# Mutational analysis of a minibinder against an AbiEi family antitoxin

The target was a type IV toxin-antitoxin system AbiEi family antitoxin from Actinomycetes.

Target sequence: MPELEATAAGIGAAMFGPEHAILMGVSAARLHGAIPRALAIALLAAPKQRAPLALTDRDASVRFVRRDTARLDAELMGTELGQALVTTVEQTVLDLTRRPDLGETAVDVPAAVRALYPRCDAHRLTELATEQRMRATLQRVIAMVGEQ

Starting binder sequence: GRRRRRVTIDLVEEFEADAATVIFKLGKFLERLQDYLEPLVDDDDDDMEVSIEPLDDDGENVYRVTIRVTYDVFDDDDDDD

Modelled complex:
């Protein structure tokens, strides 16, 4: 069976169209290698609110998060089911910091942000934070990464 | 007052196809099912469970897909009375 994130992306692409189903948050962090364990929830950005899907074959669920999917910073990544849209490391760091509880594993978020931040382009982070009104979130990222 | 009735719909289908095809068909069906249910249920008051089970040992060419939807329907006195 395909992994949870590939399954969620495939379902979402069929439900909303491939350009409007975007793995985000802890799911994107995992695909970028910043969370080294399997997750029980996949987060999928979508243009509509939908009830979560329980995947009873694997004790996991897909949670849909309503976002303006045309404006999310996303890239194609390969999965077992083909290519899927995933938020970039820059978008992921901002999203994780803004809503650390969405994936129900808030304990993993600080380490994921610390792992992703060095891979971000500082100019792109500033652009996204300005465009999406997340400047305070970006300051929180910088403060969190600088803490001992 | 309002009376609550709990409705459960079970759907089981078997597909002779690879995982990518099965997951695409499932997603299209879920889209249509949720659109159908949206005017019939209050809010997001449905529970949707999905299982995707491979049936063959060698590969990923036969799957059983199970969908269970459970939701509440309220009897309102609204109107053919």
């Amino acid at each position: 069976m395909p992994e949870l994130e590939a399954t969620a992306a495939g379902i979402g692409a069929a439900m909303f169209g491939p350009e409007h189903a975007i793995l985000m948050g802890v799911s994107a962090a995992r695909l970028h290698g910043a969370i080294p364990r399997a997750l029980a929830i996949a987060l999928l950005a979508a243009p509509k609110q939908r009830a979560p899907l329980a995947l009873t074959d694997r004790d996991a669920s897909v949670r849909f998060v309503r976002r303006d999917t045309a404006r999310l910073d996303a890239e194609l990544m390969g999965t077992e089911l083909g290519q899927a849209l995933v938020t970039t490391v820059e978008q992921t760091v901002l999203d994780l910091t803004r809503r650390p509880d969405l994936g129900e594993t808030a304990v993993d978020v600080p380490a994921a942000v610390r792992a992703l931040y060095p891979r971000c382009d500082a100019h792109r982070l500033t652009e996204l934070a300005t465009e999406q009104r997340m400047r305070a979130t970006l300051q929180r990222v910088i403060a969190m990464v600088g803490e001992q | 007052g309002r009376r609550r009735r709990r409705v459960t719909i079970d759907l089981v289908e078997e597909f002779e196809a690879d995982a990518a095809t099965v997951i695409f068909k499932l997603g299209k069906f879920l889209e249509r099912l949720q659109d159908y249910l949206e005017p019939l249920v209050d809010d997001d008051d449905d529970d949707m469970e999905v299982s995707i089970e491979p049936l063959d040992d060698d590969g990923e060419n036969v799957y059983r897909v199970t969908i269970r939807v459970t939701y509440d329907v309220f009897d309102d006195d609204d109107d053919d009375d």

All structures and outcomes below, whether gains, losses or ties, were computed rather than measured.

1. Mutating Leu26 to Met and Gln34 to Asn, both in binder helix 1, left the ranking about the same. Met26 lay against target Ile11 as leucine had. The shorter Asn34 still touched target Arg50 but lost the hydrogen bond to it, while binder Glu31 gained salt bridges to target Lys48 and Arg50, possibly in compensation. The starting sequence remained the working design.

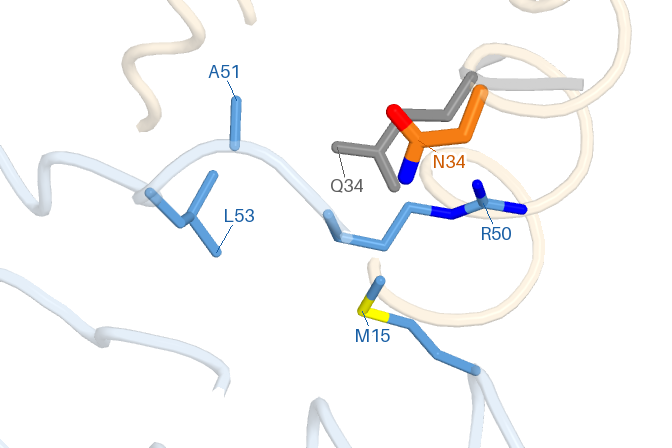
Gln34 to Asn beside target Met15, Arg50, Ala51 and Leu53, with the old side chain gray, the new one orange and target residues blue. The close-ups each come from a single predicted structure, whose polar contacts are dashed; a bond that most other predictions lack is treated as absent in the text.

2. The variant with Phe24 to Val and Leu30 to Tyr in helix 1 ranked far worse and was discarded. Val24 scarcely reached target Ala14, on which phenylalanine had rested. Tyr30 kept target Leu53 and added Met15, but contacts from binder Lys28 to target Ala14 and binder Val50 to target Leu55 disappeared. Either lost bulk at 24 or a larger, more polar group at 30 could have disturbed this hydrophobic packing.

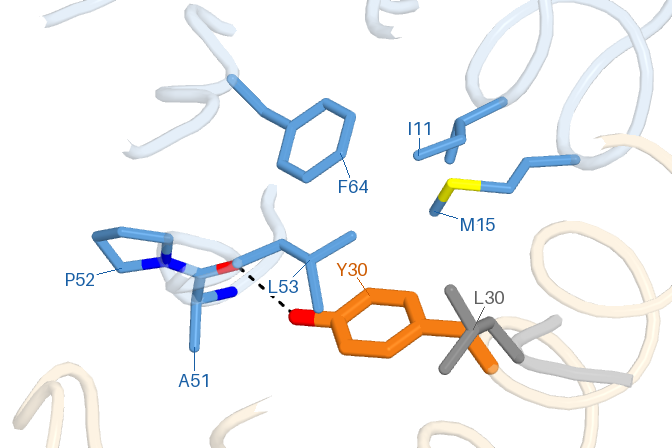
Leu30 to Tyr among target residues including Ile11, Met15 and Leu53.

3. Ser51 to Gln, in strand 2, made no appreciable difference to the ranking. Serine had only grazed target Thr56 and Asp57; the longer glutamine leaned against Asp57 without evident benefit and was not kept.

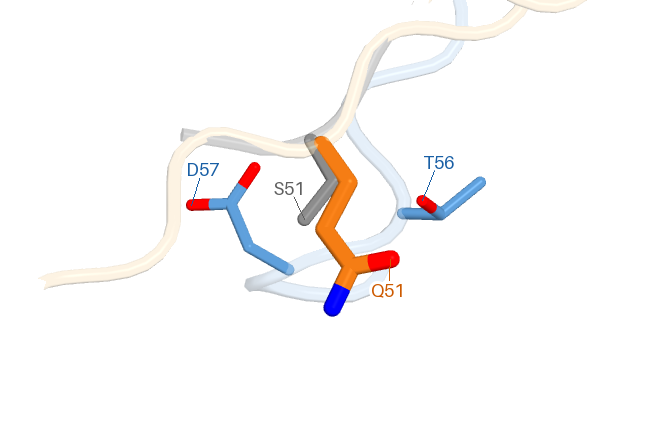
Ser51 to Gln near target Thr56 and Asp57.

4. Ser51 to Gly also ranked level with the working design. Contact with target Thr56 and Asp57 stayed marginal, and binder Val50 lost its packing against target Leu55. The serine side chain apparently contributed little.

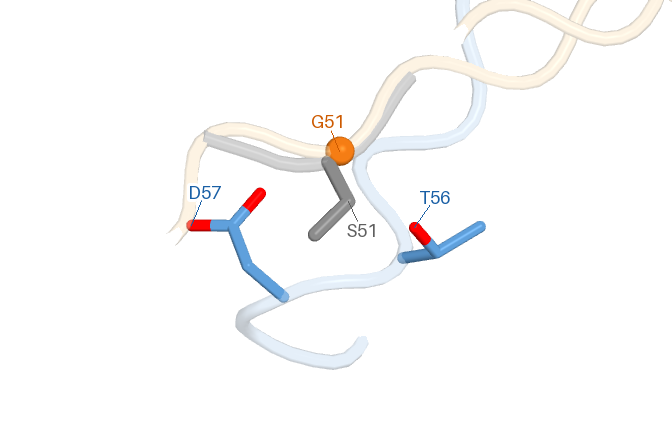
Ser51 to Gly alongside target Thr56 and Asp57.

5. Combining Gln34 to Tyr in helix 1 with Pro54 to Phe in strand 2 gave a similar rank. Tyr34 touched target Met15, Arg50 and Ala51, hydrogen bonding to the Ala51 backbone instead of Arg50. Where proline had only brushed target Met1, Phe54 met Met1 and Asp57 and formed a backbone hydrogen bond to the latter. However, the binder shifted: its Leu26 left target Ile11, and its Met48 lost both target Leu53 and the backbone pairing with Ala54. These losses may have cancelled the gains, and neither mutation was retained.

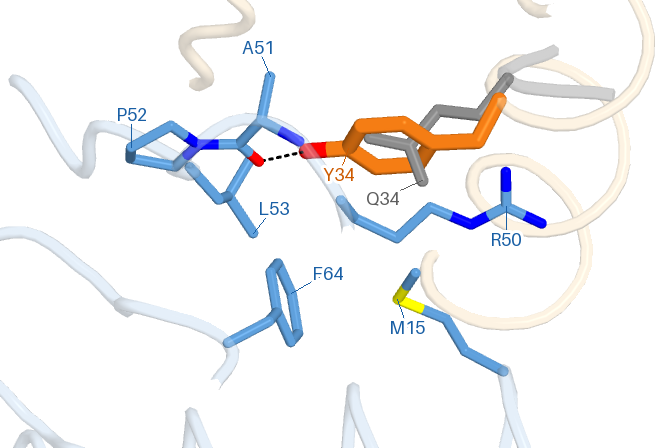
Gln34 to Tyr with surrounding target residues, including Met15, Arg50 and Ala51.

6. Glu31 to Ile, in helix 1, was neutral. Isoleucine preserved the contact with target Met15 and added one with Arg50, but this extra nonpolar surface brought no advantage, and Glu31 stayed.

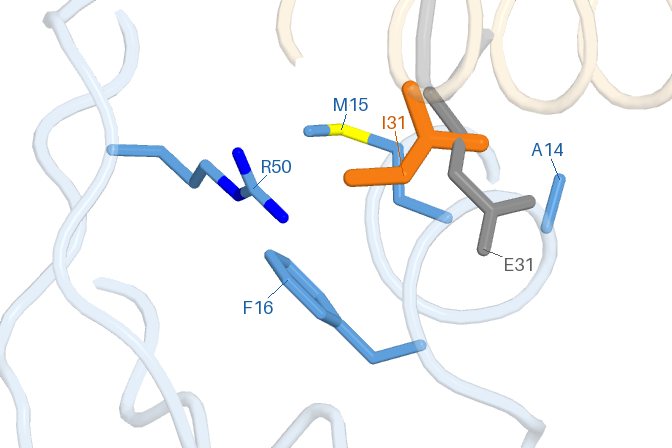
Glu31 to Ile facing target Ala14, Met15, Phe16 and Arg50.

7. With Gln34 to Phe alone, the binder ranked better, and this variant became the working design. Glutamine had engaged only target Arg50. Phenylalanine gave up that hydrogen bond but fitted against target Met15, Arg50, Ala51 and Leu53. Covering this largely nonpolar patch probably outweighed the lost bond. Tyrosine in variant 5 had not engaged target Leu53, although its accompanying mutation prevented a clean comparison of the rings.

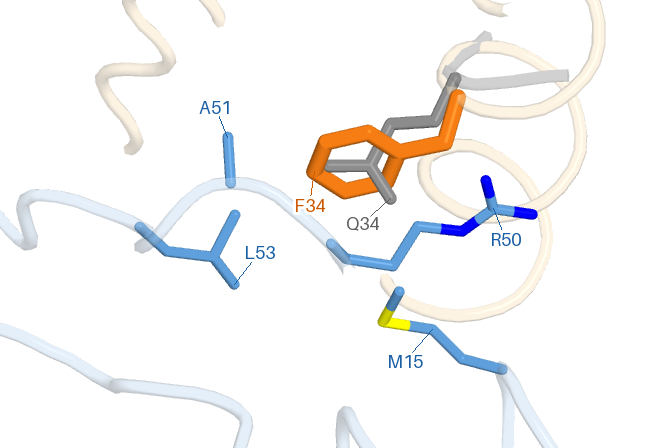
Gln34 to Phe amid target Met15, Arg50, Ala51 and Leu53.

8. Val50 to Ile, in strand 2, ranked about the same as the new working design and was not adopted. Isoleucine retained the backbone hydrogen bonds to target Ala54 and Thr56 and the contact with Leu55, while extending to Leu53. Both residues are β-branched and suit a strand, which may explain the tolerance.

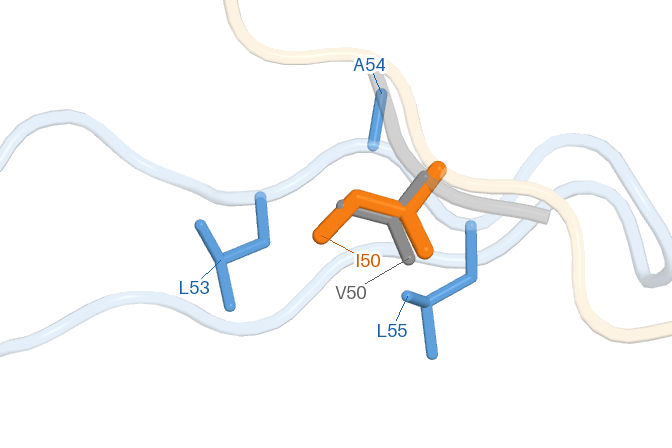
Val50 to Ile opposite target Leu53, Ala54 and Leu55.

9. The ranking held steady for Phe24 to Tyr in helix 1. Either ring rested on target Ala14, and the added hydroxyl found no hydrogen-bond partner on the target. Phe24 remained.

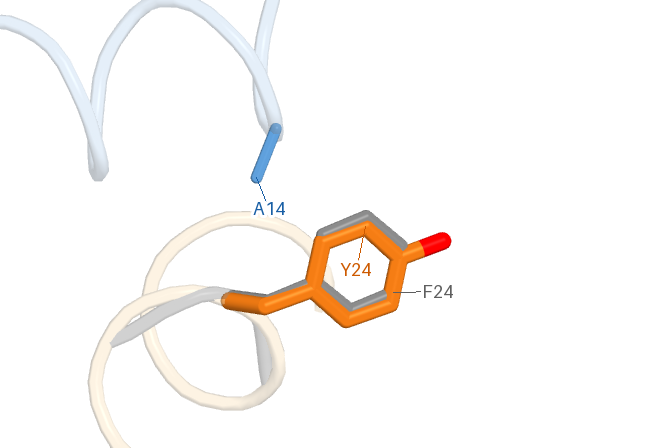
Phe24 to Tyr next to target Ala14.

10. Arg5 to Lys in strand 1, together with Val50 to Ile, was likewise neutral and was set aside. Neither basic residue at position 5 made lasting contact with the target, and Ile50 again added target Leu53 to its neighbours.

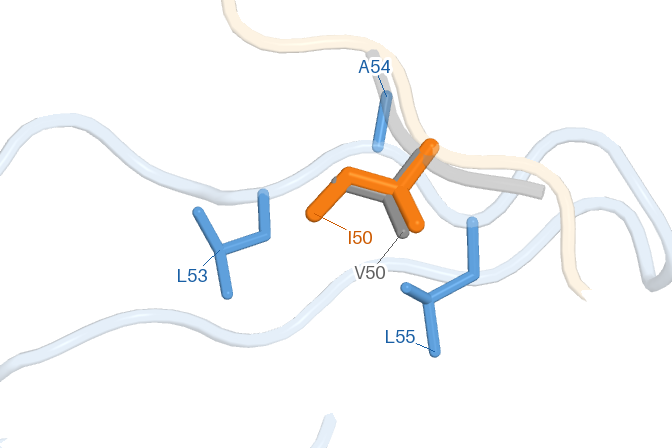
Val50 to Ile beside the target strand from Leu53 to Leu55.

11. Asp46 to Ile and Val50 to Ile, both in strand 2, ranked better together and joined Phe34 in the working design. Aspartate had hardly reached target Ala51, whereas Ile46 settled against it, replacing a charge with a nonpolar partner for the alanine methyl group. Ile50 reached target Leu53 as before; binder Leu30 gained target Met15, and binder Asp43 gained target Arg50. Since Ile50 alone had been neutral, Ile46 was the likelier cause, although it may have needed its companion.

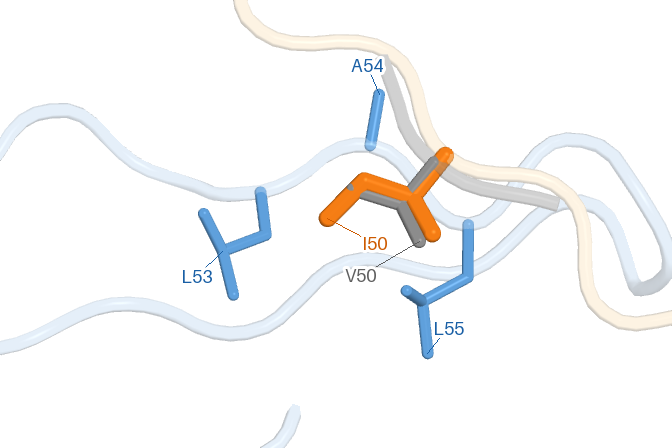
Val50 to Ile shown with target Leu53, Ala54 and Leu55.

12. Glu38 to Ala, in helix 1, ranked on a par with the updated working design. It removed a salt bridge to target Arg50, leaving only a glancing contact. That charge pair seemed dispensable, perhaps because binder Asp35 paired with the same arginine. Glu38 stayed in place.

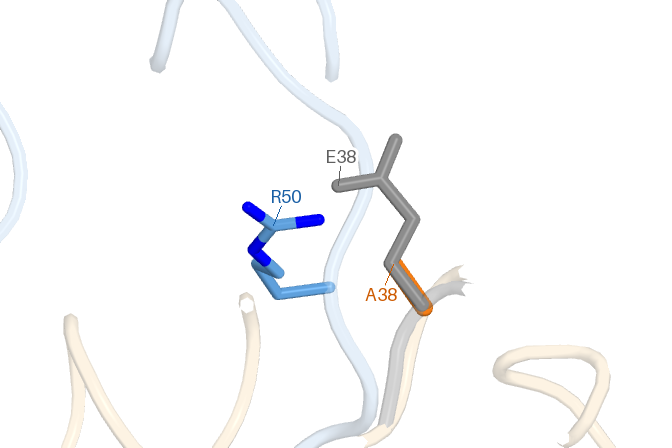
Glu38 to Ala near target Arg50.

13. No clear change in rank followed Ser51 to Asn in strand 2. Unlike serine, asparagine hydrogen bonded to target Thr56 and sat against Asp57. Such polar contacts often do little more than replace bonds to water, a plausible explanation here. The mutation was not kept.

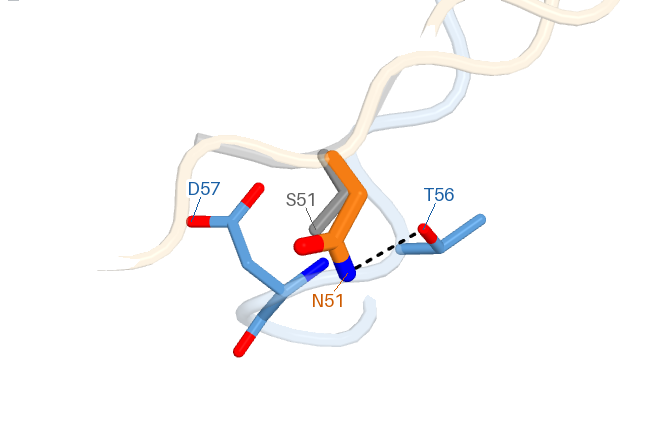
Ser51 to Asn beside target Thr56 and Asp57.

14. The helix 1 pair Lys28 to Val and Glu31 to Leu tied with the working design. Valine lost lysine's hydrogen bond to the target Ala14 backbone and most of its contact there, while Leu31 maintained contact with target Met15. Neither charged residue appeared essential, but both remained.

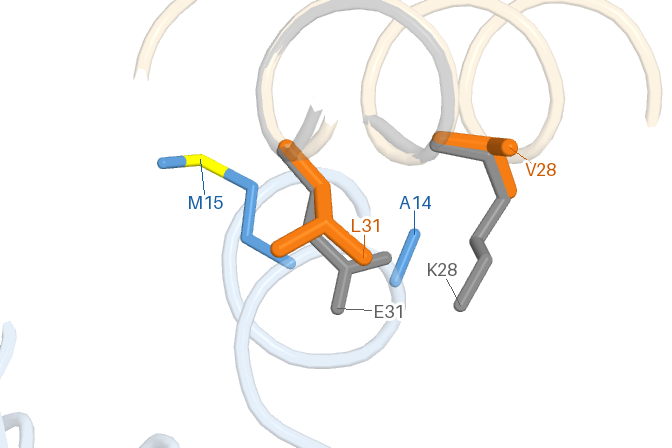
Lys28 to Val and Glu31 to Leu facing target Ala14 and Met15.

15. Val65 to Ile, in strand 3, left the ranking essentially unchanged and was dropped. Neither side chain consistently touched the target. Binder Ile23 lost contact with target Thr7, presumably indirectly and at no apparent cost.

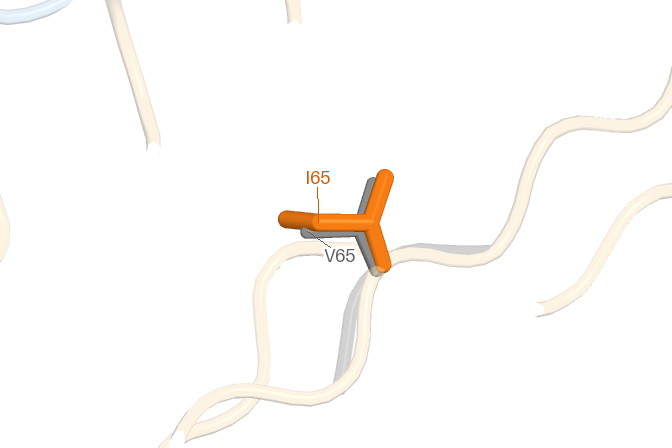
Val65 to Ile, with no target residue near enough to be drawn.

16. A variant carrying Glu31 to Ala in helix 1 and Met48 to Ile in strand 2 ranked about equally and was not adopted. Even alanine reached target Met15. Ile48 reproduced methionine's contact with target Leu53 and its backbone hydrogen bond with Ala54, suggesting that another aliphatic residue of similar size sufficed.

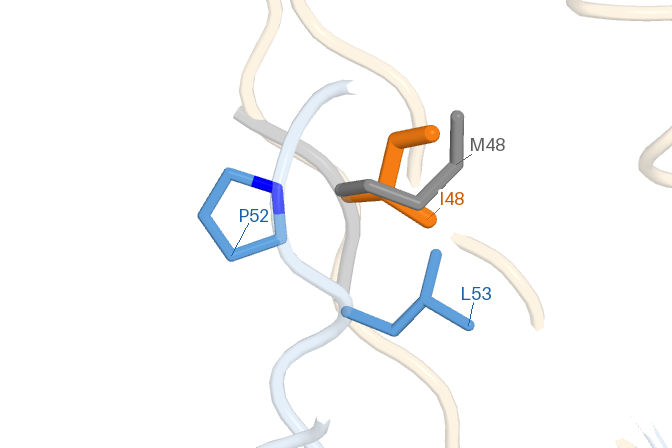
Met48 to Ile alongside target Pro52 and Leu53.

17. Pairing Ser51 to Asn with the loop mutation Asn61 to Glu had little effect on rank. Asn51 again hydrogen bonded to target Thr56 and touched Asp57, while position 61 had no stable target contact before or after. The working design stood.

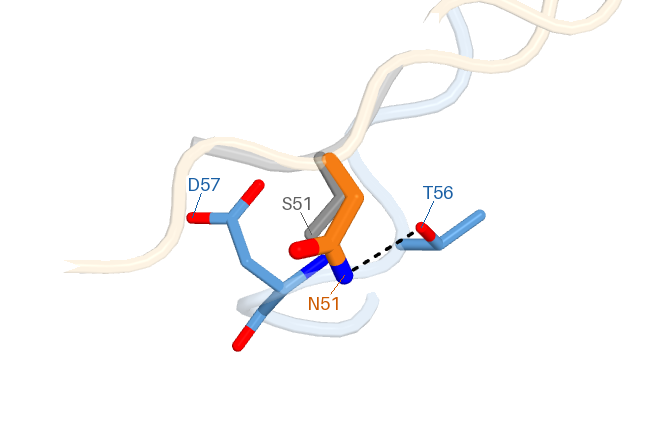
Ser51 to Asn shown with target Thr56 and Asp57.

18. Ile23 to Glu and Phe34 to Ile, both in helix 1, ranked far worse and were rejected. Ile23 had nestled among target Pro2, Thr7, Gly10, Ile11 and Leu81. Glutamate hydrogen bonded to Thr7 but otherwise kept only Ile11, placing a charge in mostly nonpolar surroundings. Ile34 retained target Arg50 but lost the ring's reach to Met15, Ala51 and Leu53. Both hydrophobic patches lost coverage, so the decline could not be assigned to either mutation alone.

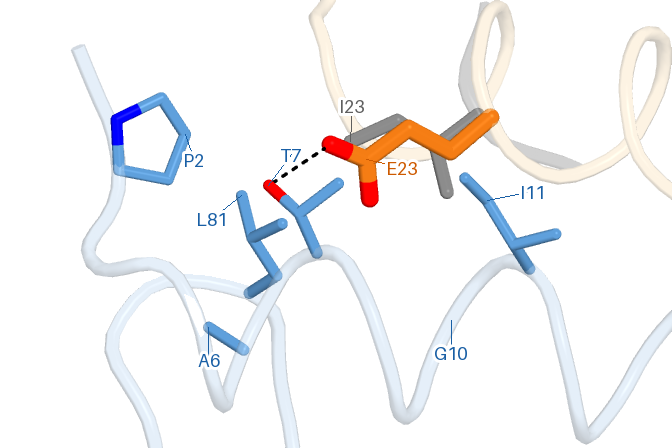
Ile23 to Glu among target Pro2, Ala6, Thr7, Gly10, Ile11 and Leu81.

19. With Gly27 to Ser in helix 1 and Met48 to Phe in strand 2, the binder ranked much worse. Glycine had lain at the edge of contact with target Ile11, Ala14 and Met15, whereas serine pressed against Ile11. Phe48 kept methionine's interactions and added target Ala51. Meanwhile, binder Leu26 lost target Ile11 and binder Leu30 lost target Met15. Added bulk at either site may have kept the helix from seating closely, but the mutations were not tested separately.

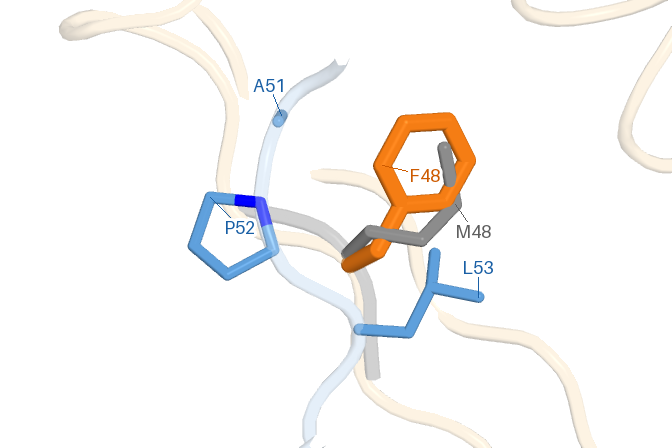
Met48 to Phe next to target Ala51, Pro52 and Leu53.

The best design overall was variant 11, which carried Gln34 to Phe, Asp46 to Ile and Val50 to Ile. It ranked better than the starting design, and its interface was predicted with confidence.

Final binder sequence: GRRRRRVTIDLVEEFEADAATVIFKLGKFLERLFDYLEPLVDDDDIDMEISIEPLDDDGENVYRVTIRVTYDVFDDDDDDD

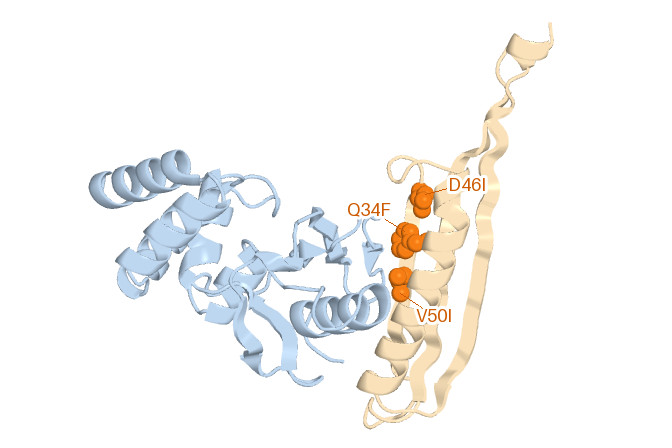
The final complex, with the target pale blue, the binder pale orange and the mutated side chains Phe34, Ile46 and Ile50 as orange spheres.

The predictions favored a binder that covered the target's nonpolar surface with a helix and paired with its strand. On binder helix 1, this meant an aliphatic Ile23 among target Pro2, Ile11 and Leu81, an aromatic residue at 24 over target Ala14, and Leu26 and Leu30 against target Ile11, Met15 and Leu53. The best-supported preference was for Phe34, spanning target Met15, Arg50, Ala51 and Leu53. Along binder strand 2, the favored arrangement placed nonpolar Ile46 on target Ala51, Met or Ile at 48 and a β-branched residue at 50, preserving backbone hydrogen bonds to target Ala54 and Thr56.

Binder positions 31 and 51 accepted varied side chains, and peripheral polar contacts mattered little to the predicted ranking. The changes to avoid, each implicated only as a pair, were a smaller residue at 24 with tyrosine at 30, a charge at 23 with loss of the ring at 34, and added bulk at 27 and 48.